# Designing a minibinder against YbeY

The endoribonuclease YbeY of Halorhodospira halophila posed a problem of mixed chemistry. At the chosen site, charged and aromatic side chains on strands and helices lay beside a loop rich in proline and leucine. A 75-residue minibinder had to bury nonpolar surface there without stranding charges that water would otherwise solvate.

Target sequence: MSELELAFQHVAGASAPEAERVQAWLEPVFEAHGRGGELTVRIVDEDESRALNRDYRGRDKPTNVLSFPCELPPGLPAEAAQILGDLVVCAPVVAREAAEQGKPEADHWAHMLVHGALHLLGYDHEDPAQAERMEAEERRILAALGVPDPYQER

Starting binder: SIEEELNEYARYNLKRFAKDVGMTPEEFFEKMVEFAKSGGKDEKVYEELSGKLSEFDKTILILLPMYVEMLLKQQ

Computed backbone of the complex, before any changes:
């Protein structure tokens, strides 16, 4: 398994954590699943997030994180298997949610990135059993990163 | 259309690459089809598609014309 290779694209006007910190938060997710490869993280403002959320999720509003798993068809070169996908994070939404929830912004960034990365690995929360598995994995990874359980009552 | 048959990941990255190189998504897609039909050998078209992309994005770009070629053969 190769290491996590992060392509970091900060195109938002709003501030965001540095690429090194984002890498440190994401590495345990992929290590825990025996995965490595190439991952793009794109940090955007609300206009781009809203457009993507509308176009790909049918919701005309900005959102905190969007995950685009690499689902290229079979028959392509083996190099395609090295692509983990893309995460698109809306920095103003993350900042606003952290403030509303009374939590450190860094903790909320870590949660959103871990959450998005688990989606790239095939986790989902469409039903209660799926949600329980995903939330348990989120808590486990975030605890190892020193981030308080995001699913505690606030 | 072939563009509509692309999966979500490919459509998202095609649009993102187009923006990064200063093309409309339609222009980028047309150039990508042209590149695919050349068997990936048209250096001038490749430079137009890739010239402002990172090395990481260039590895993705190589795969997209191959995906398009697969879809074209299915018609």
């Amino acid at each position: 398994m190769s290491e996590l290779e992060l392509a970091f694209q900060h195109v938002a006007g709003a501030s965001a954590p540095e690429a090194e910190r984002v890498q440190a938060w994401l590495e345990p997710v992929f290590e825990a699943h025996g995965r490595g490869g190439e991952l793009t993280v794109r940090i955007v403002d609300e206009d781009e997030s809203r457009a993507l959320n509308r176009d790909y999720r049918g919701r005309d509003k900005p959102t905190n994180v969007l995950s685009f798993p690499c689902e290229l068809p079979p028959g392509l070169p083996a190099e395609a298997a090295q692509i983990l996908g893309d995460l698109v994070v809306c920095a103003p939404v993350v900042a606003r949610e952290a403030a509303e929830q009374g939590k450190p912004e860094a903790d909320h960034w870590a949660h959103m990135l871990v959450h998005g990365a688990l989606h790239l690995l095939g986790y989902d929360h469409e039903d209660p059993a799926q949600a329980e598995r995903m939330e348990a994995e989120e808590r486990r990874i975030l605890a190892a990163l020193g981030v308080p359980d995001p699913y505690q009552e606030r | 259309s072939i563009e509509e048959e692309l999966n979500e990941y490919a459509r998202y990255n095609l649009k993102r690459f187009a923006k990064d190189v200063g093309m409309t998504p339609e222009e980028f897609f047309e150039k990508m089809v042209e590149f695919a039909k050349s068997g990936g050998k048209d250096e001038k078209v490749y430079e137009e598609l890739s010239g402002k992309l990172s090395e990481f994005d260039k590895t993705i770009l190589i795969l997209l014309p191959m995906y398009v070629e697969m879809l074209l053969k299915q018609q």

Every structure and binding outcome here was predicted by computer, and none came from an experiment. At each step a script mutated the best design so far, called the template, and the variant was compared with it. Mutated residues always belong to the binder, and the partners they touch belong to the target.

## The aromatic patch and the edge of the strands

Step 1 combined E8->K, N13->D and L63->F. E8 had packed against the target's Y56 and F68 and paired with R57, N13 had grazed D86, and L63 had touched L72, P77 and A80. The variant came out far behind in the prediction, with no reliable pose. Like charges facing target R57 and D86 were plausible causes, though neither was tested alone.

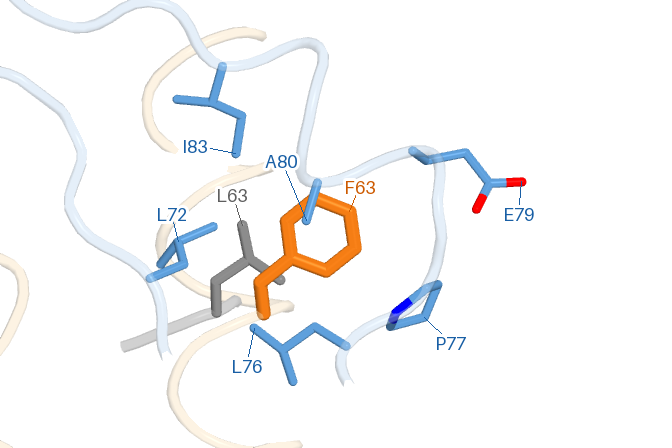
L63->F near target L72, P77 and A80, with the old side chain gray, the new one orange and target residues blue. Dashes in these pictures mark polar contacts in a single prediction; the text follows the consensus of the predictions, so the two can differ.

Step 2 brought E8->Q, K19->E and Y67->L. E8 had paired with target R57, K19 had sat near the similarly charged R42, and Y67 had rested on L72 and P73. Predicted binding was much weaker. L67 kept its partners and E19 found none, while Q8 hydrogen-bonded to the backbone of target Y56 but lost R57 and F68, perhaps the main cost.

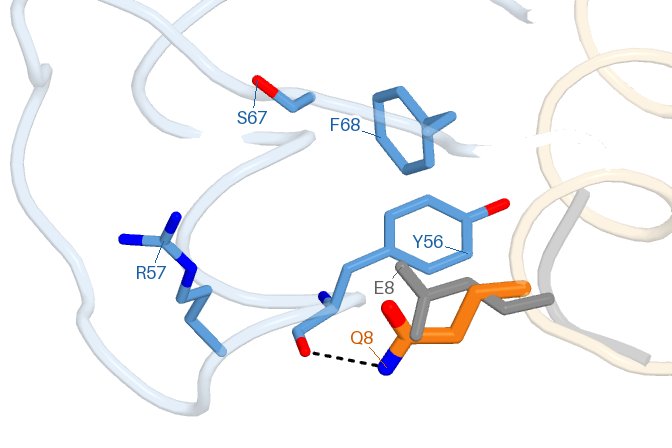
E8->Q beside target Y56, R57 and F68.

In step 3, E8->I and Y12->E replaced the partner of target R57 and a ring that had lain against L52, Y56, F68, D86 and V88. The design underperformed badly in silico, and its placement was uncertain. A carboxylate probably suited this largely nonpolar patch poorly, especially near target D86.

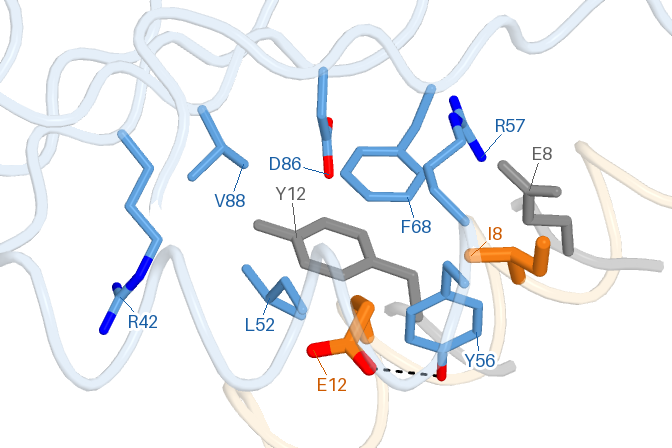
Y12->E and E8->I among target L52, Y56, R57, F68 and D86.

Step 4 made one mutation, F56->I, where the helix 4 phenylalanine had touched target A7 and E38. The variant was predicted to bind more tightly and became the template. I56 kept both partners and added E5, while binder D20 gained bonds to target Q9 and R42. The smaller, branched side chain may have let the binder settle better against the strands.

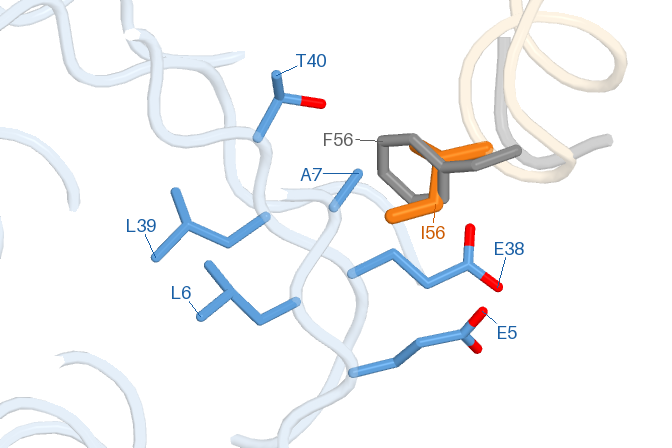
F56->I against target E5, A7 and E38.

## Around target D86 and the adjoining loop

Step 5 joined Y9->W, Y12->M and N13->H. Y9 had packed on target F68, P69, C70, L72 and G85, Y12 had covered the patch around Y56, and N13 had hydrogen-bonded to D86. The variant fell far behind in the prediction. W9 and H13 both bonded to target D86, but M12 lost L52 and V88, suggesting that methionine covered the patch less well than a ring.

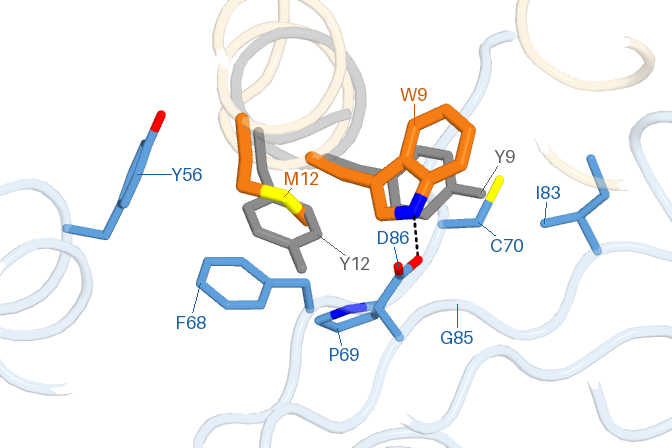
Y9->W and Y12->M near target Y56, F68, P69 and D86.

Step 6 tried Y9->F, N13->H and Y67->F, altering the ring beside target F68, the hydrogen bond to D86 and the ring on L72 and P73. It underperformed in silico. F9 traded target L72 and G85 for I83, H13 still bonded to D86, and F67 kept only P73. Removing the tyrosine hydroxyls may have shifted both rings on the loop.

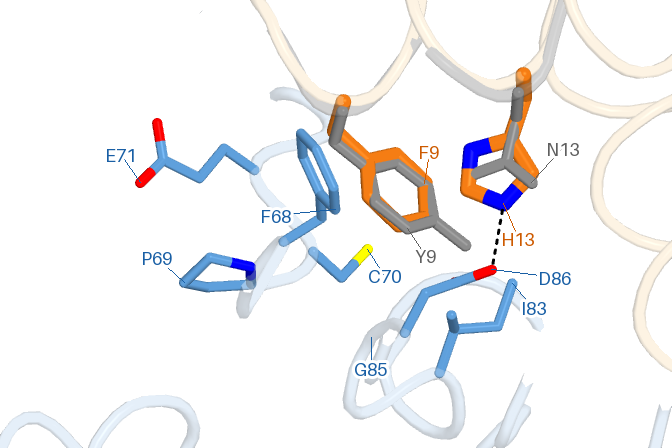
F68, P69, I83 and D86 of the target around Y9->F and N13->H.

Step 7 paired N13->K with M70->I. N13 had bonded to target D86, and M70 had lain on P73 and L76. This pair came out ahead in the prediction and was carried forward. K13 formed a salt bridge with D86, which binder Y9 now also hydrogen-bonded, while I70 kept only L76. The new charge pair was the likelier source of the gain, although the mutations were not separated.

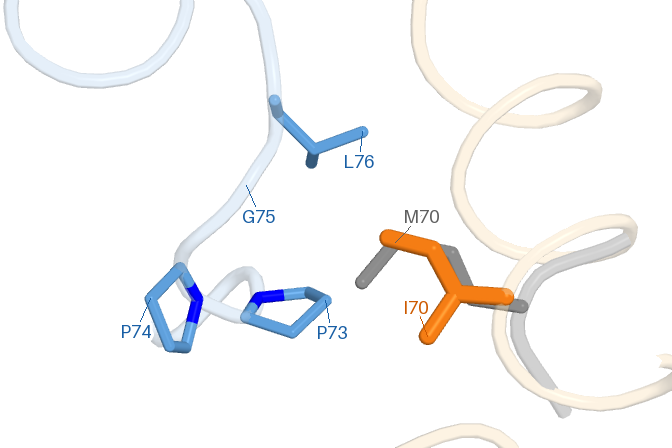
M70->I beside target P73, G75 and L76.

## The proline-rich loop and its surroundings

Step 8 introduced E8->Q, K15->P and Y67->H. E8 and K15 had formed salt bridges with target R57 and D55, and Y67 had packed on L72 and P73. The design was predicted to bind far more weakly, and no dependable pose emerged. Besides the lost charges, proline, which lacks a backbone amide hydrogen, may have disrupted helix 1.

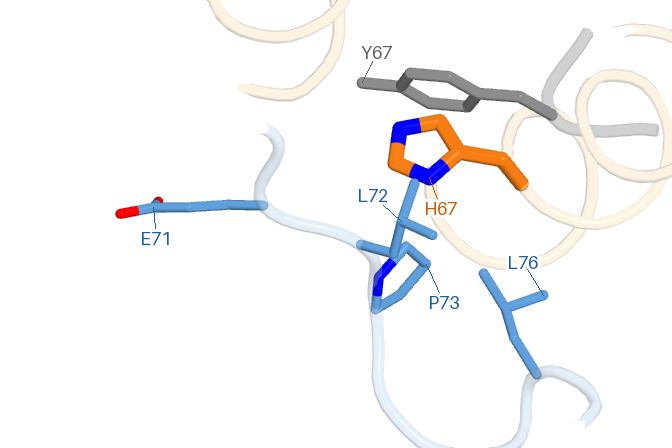
Y67->H near target L72 and P73.

In step 9, N7->E replaced a hydrogen-bond donor to the backbone of target E71, and L63->A shortened a side chain resting on P77 and A80. The variant underperformed by a wide margin in silico. E7 sat near the negative E71, A63 reached only L76, and binder I70 lost its hold on L76. Repulsion and thinner packing could both have contributed.

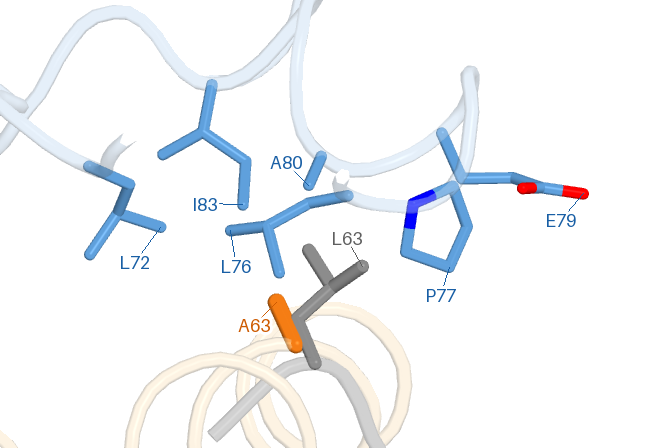
L63->A facing target L76, P77 and A80.

Step 10 combined K15->E, M66->Y and Y67->H, whose old residues had met target D55, P77, and the L72 and P73 pair, respectively. The prediction put it far behind. E15 exchanged the salt bridge for a hydrogen bond to target Y56, Y66 added L76, and H67 lost L72. An acid near D55 and a smaller, polar ring on the loop were both possible liabilities.

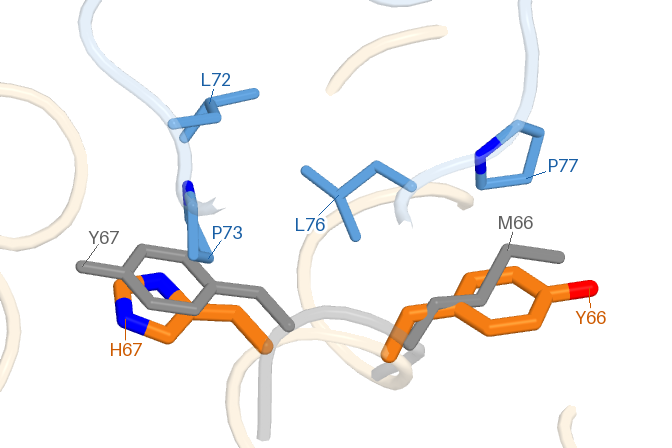
Y67->H and M66->Y along target L72, P73, L76 and P77.

Step 11 changed only L63->R, at the contact with target P77 and A80. Binding was predicted to be much weaker. R63 made a salt bridge with E38 and touched A80 and I83, but left P77. The new ion pair apparently could not repay the cost of putting a charge into a nonpolar site.

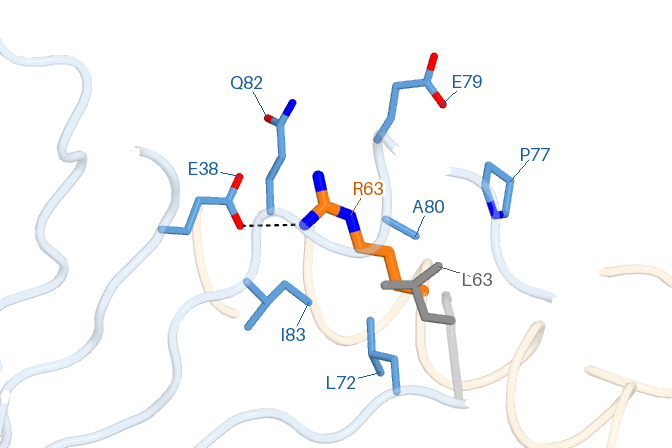
L63->R among target E38, P77, A80 and I83.

Step 12 made F29->L, L63->Y and I70->M. F29 had no lasting target contact, L63 had touched P77 and A80, and I70 had touched L76. The variant came out behind in the prediction. Y63 added target E79 and I83, M70 regained P73, and L29 stayed out of contact. These contacts did not explain the loss, which might have arisen within the binder's own fold.

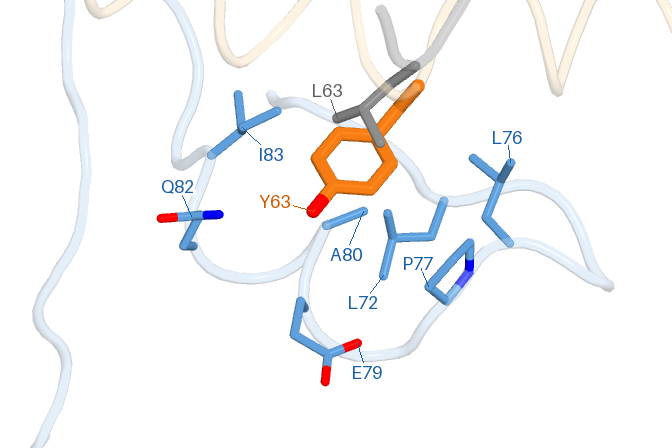
L63->Y with target P77, E79, A80 and I83.

## The target-facing side of helix 1

Step 13 brought K13->Q, V21->Q and F29->I. K13 had paired with target D86, whereas the other two had no steady partner. In silico, the design underperformed severely. Q13 offered D86 only a neutral hydrogen bond, and binder Y9 lost D86 and G85. The missing charge was a likely cause, though positions 21 and 29, still out of contact, could have affected folding.

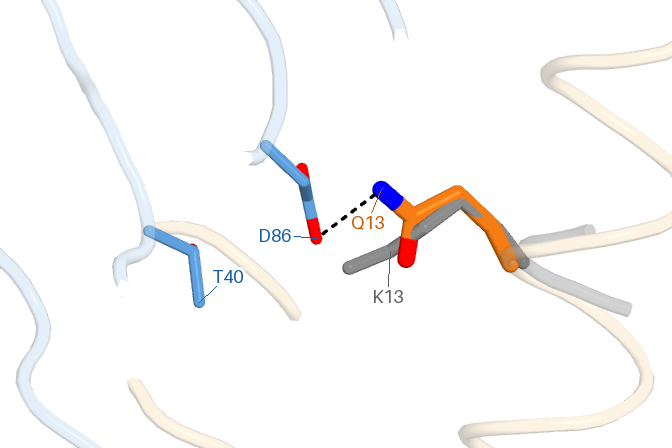
K13->Q near target T40 and D86.

Step 14 tried Y9->A, Y12->F and R16->E. Y9 had spanned target F68, P69, C70, I83, G85 and D86, Y12 had packed on L52, Y56, F68 and D86, and R16 had lain against R42 while pairing with E48. Predicted binding weakened greatly, leaving no trustworthy pose. Losing the ring at position 9 and reversing the charge facing E48 may each have hurt.

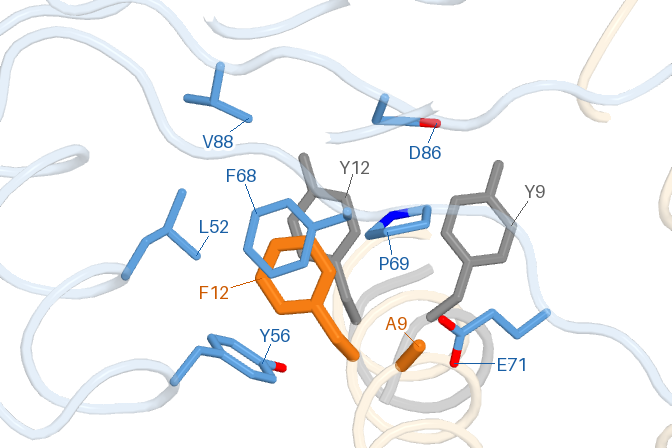
Y9->A and Y12->F, overlaid on the earlier design's pose, near target Y56, F68, P69 and D86.

In step 15, N7->Q and K15->Q altered the hydrogen bond to the backbone of target E71 and the salt bridge to D55. The variant came out about level in the prediction, so the template stayed. Q7 had no steady partner and Q15 bonded to target Y56. Both original interactions seemed dispensable, although new packing by binder I2 and E5 on the loop may have compensated.

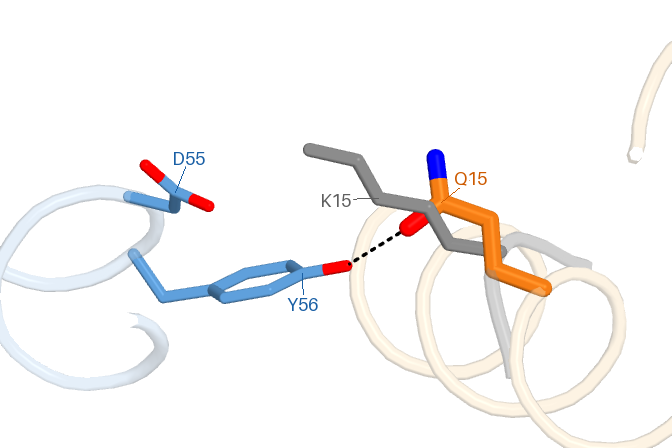
K15->Q beside target D55 and Y56.

## The strand surface and its neighbors

Step 16 combined N7->I, S54->F and I60->V. N7 had bonded to target E71, S54 had brushed A7, and I60 had packed on I83. The design was predicted to bind much more weakly and could not be placed with confidence. A bulky ring at position 54 might have crowded the strand, but the cause remained unresolved.

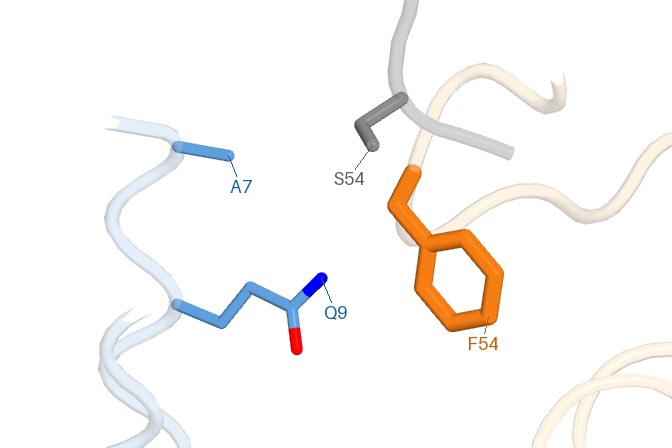
S54->F, overlaid on the earlier design's pose, near target A7 and Q9.

Step 17 introduced D57->H, T59->K and L63->Y. D57 had only skimmed target Q9 and T40, T59 had grazed E79 and I83, and L63 had rested on P77 and A80. The variant outperformed the template in silico and replaced it. H57 packed on target A7 and Q9 and hydrogen-bonded to T40, K59 paired with E5, and Y63 added I83. Firmer contact with the strands probably helped, but Y63 had also appeared in step 12, and no single mutation could be credited.

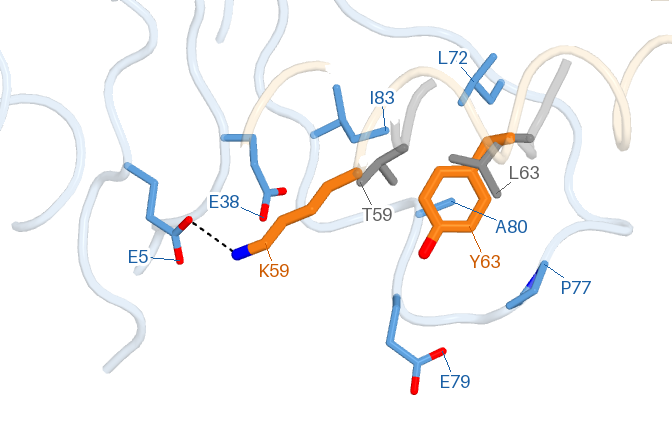
L63->Y and T59->K with target E5, P77, A80 and I83.

Step 18 made Y9->I, D20->A and I56->V. Y9 had packed on target F68, P69, C70 and G85, D20 had bonded to Q9, and I56 had covered E5, L6, A7 and E38. The variant finished far behind in the prediction, without a credible pose. Shrinking all three side chains probably removed too much contact at once.

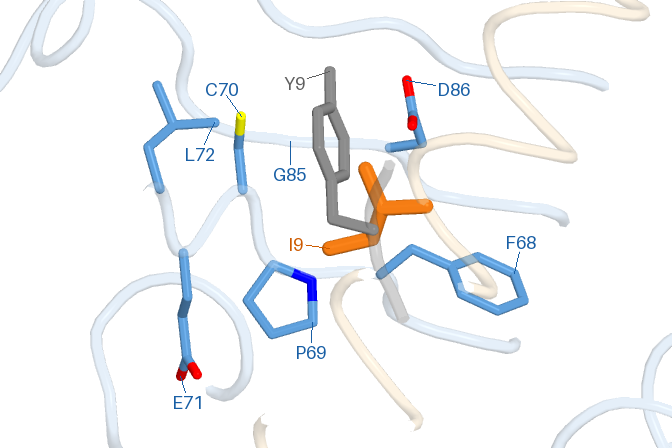
Y9->I near target F68, P69, C70 and G85.

Step 19 changed K13->I alone, where the lysine had paired with target D86 and hydrogen-bonded to T40. The result was predicted to bind far more weakly. I13 scarcely reached D86, and although binder H57 now bonded to that aspartate, it lost A7. Together with the earlier substitutions, this suggested that position 13 needed a positive charge within reach of D86.

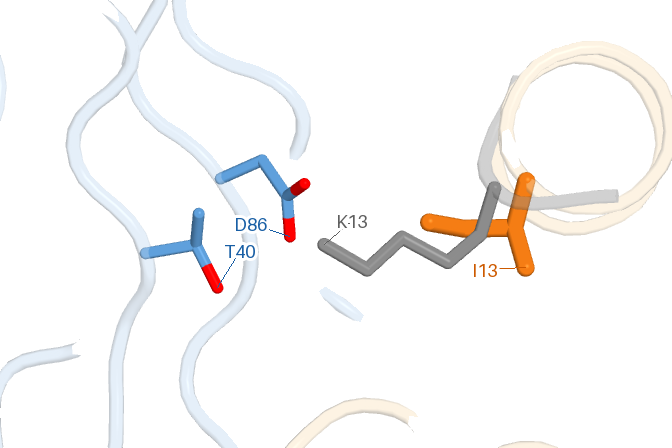
K13->I facing target T40 and D86.

## What the target wanted

The best design came from step 17 and carried N13->K, F56->I, D57->H, T59->K, L63->Y and M70->I. It was predicted to bind much more tightly than the starting binder, with a confidently modelled interface.

Final binder: SIEEELNEYARYKLKRFAKDVGMTPEEFFEKMVEFAKSGGKDEKVYEELSGKLSEIHKKILIYLPMYVEILLKQQ

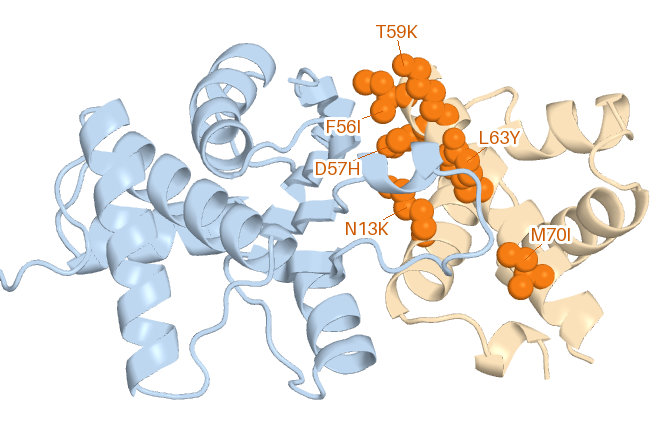
The final complex, with the target pale blue, the binder pale orange and side chains that differ from the start as orange spheres.

On helix 1, the predictions favored tyrosines at positions 9 and 12 around target F68, an acid at 8 for R57, and lysine at 13 for D86. Positions 7 and 15 tolerated glutamine. On helix 4, they favored isoleucine at 56 against the strands and, as a group, H57 by target T40, K59 by E5 and Y63 over P77, A80 and I83. Binder M66, Y67 and I70 supplied largely nonpolar cover for the loop.

The clearest things to avoid, each tested alone, were arginine at 63 and isoleucine in place of K13. Combined mutations also argued against acids facing target acids, proline within helix 1 and smaller side chains at the aromatic anchors.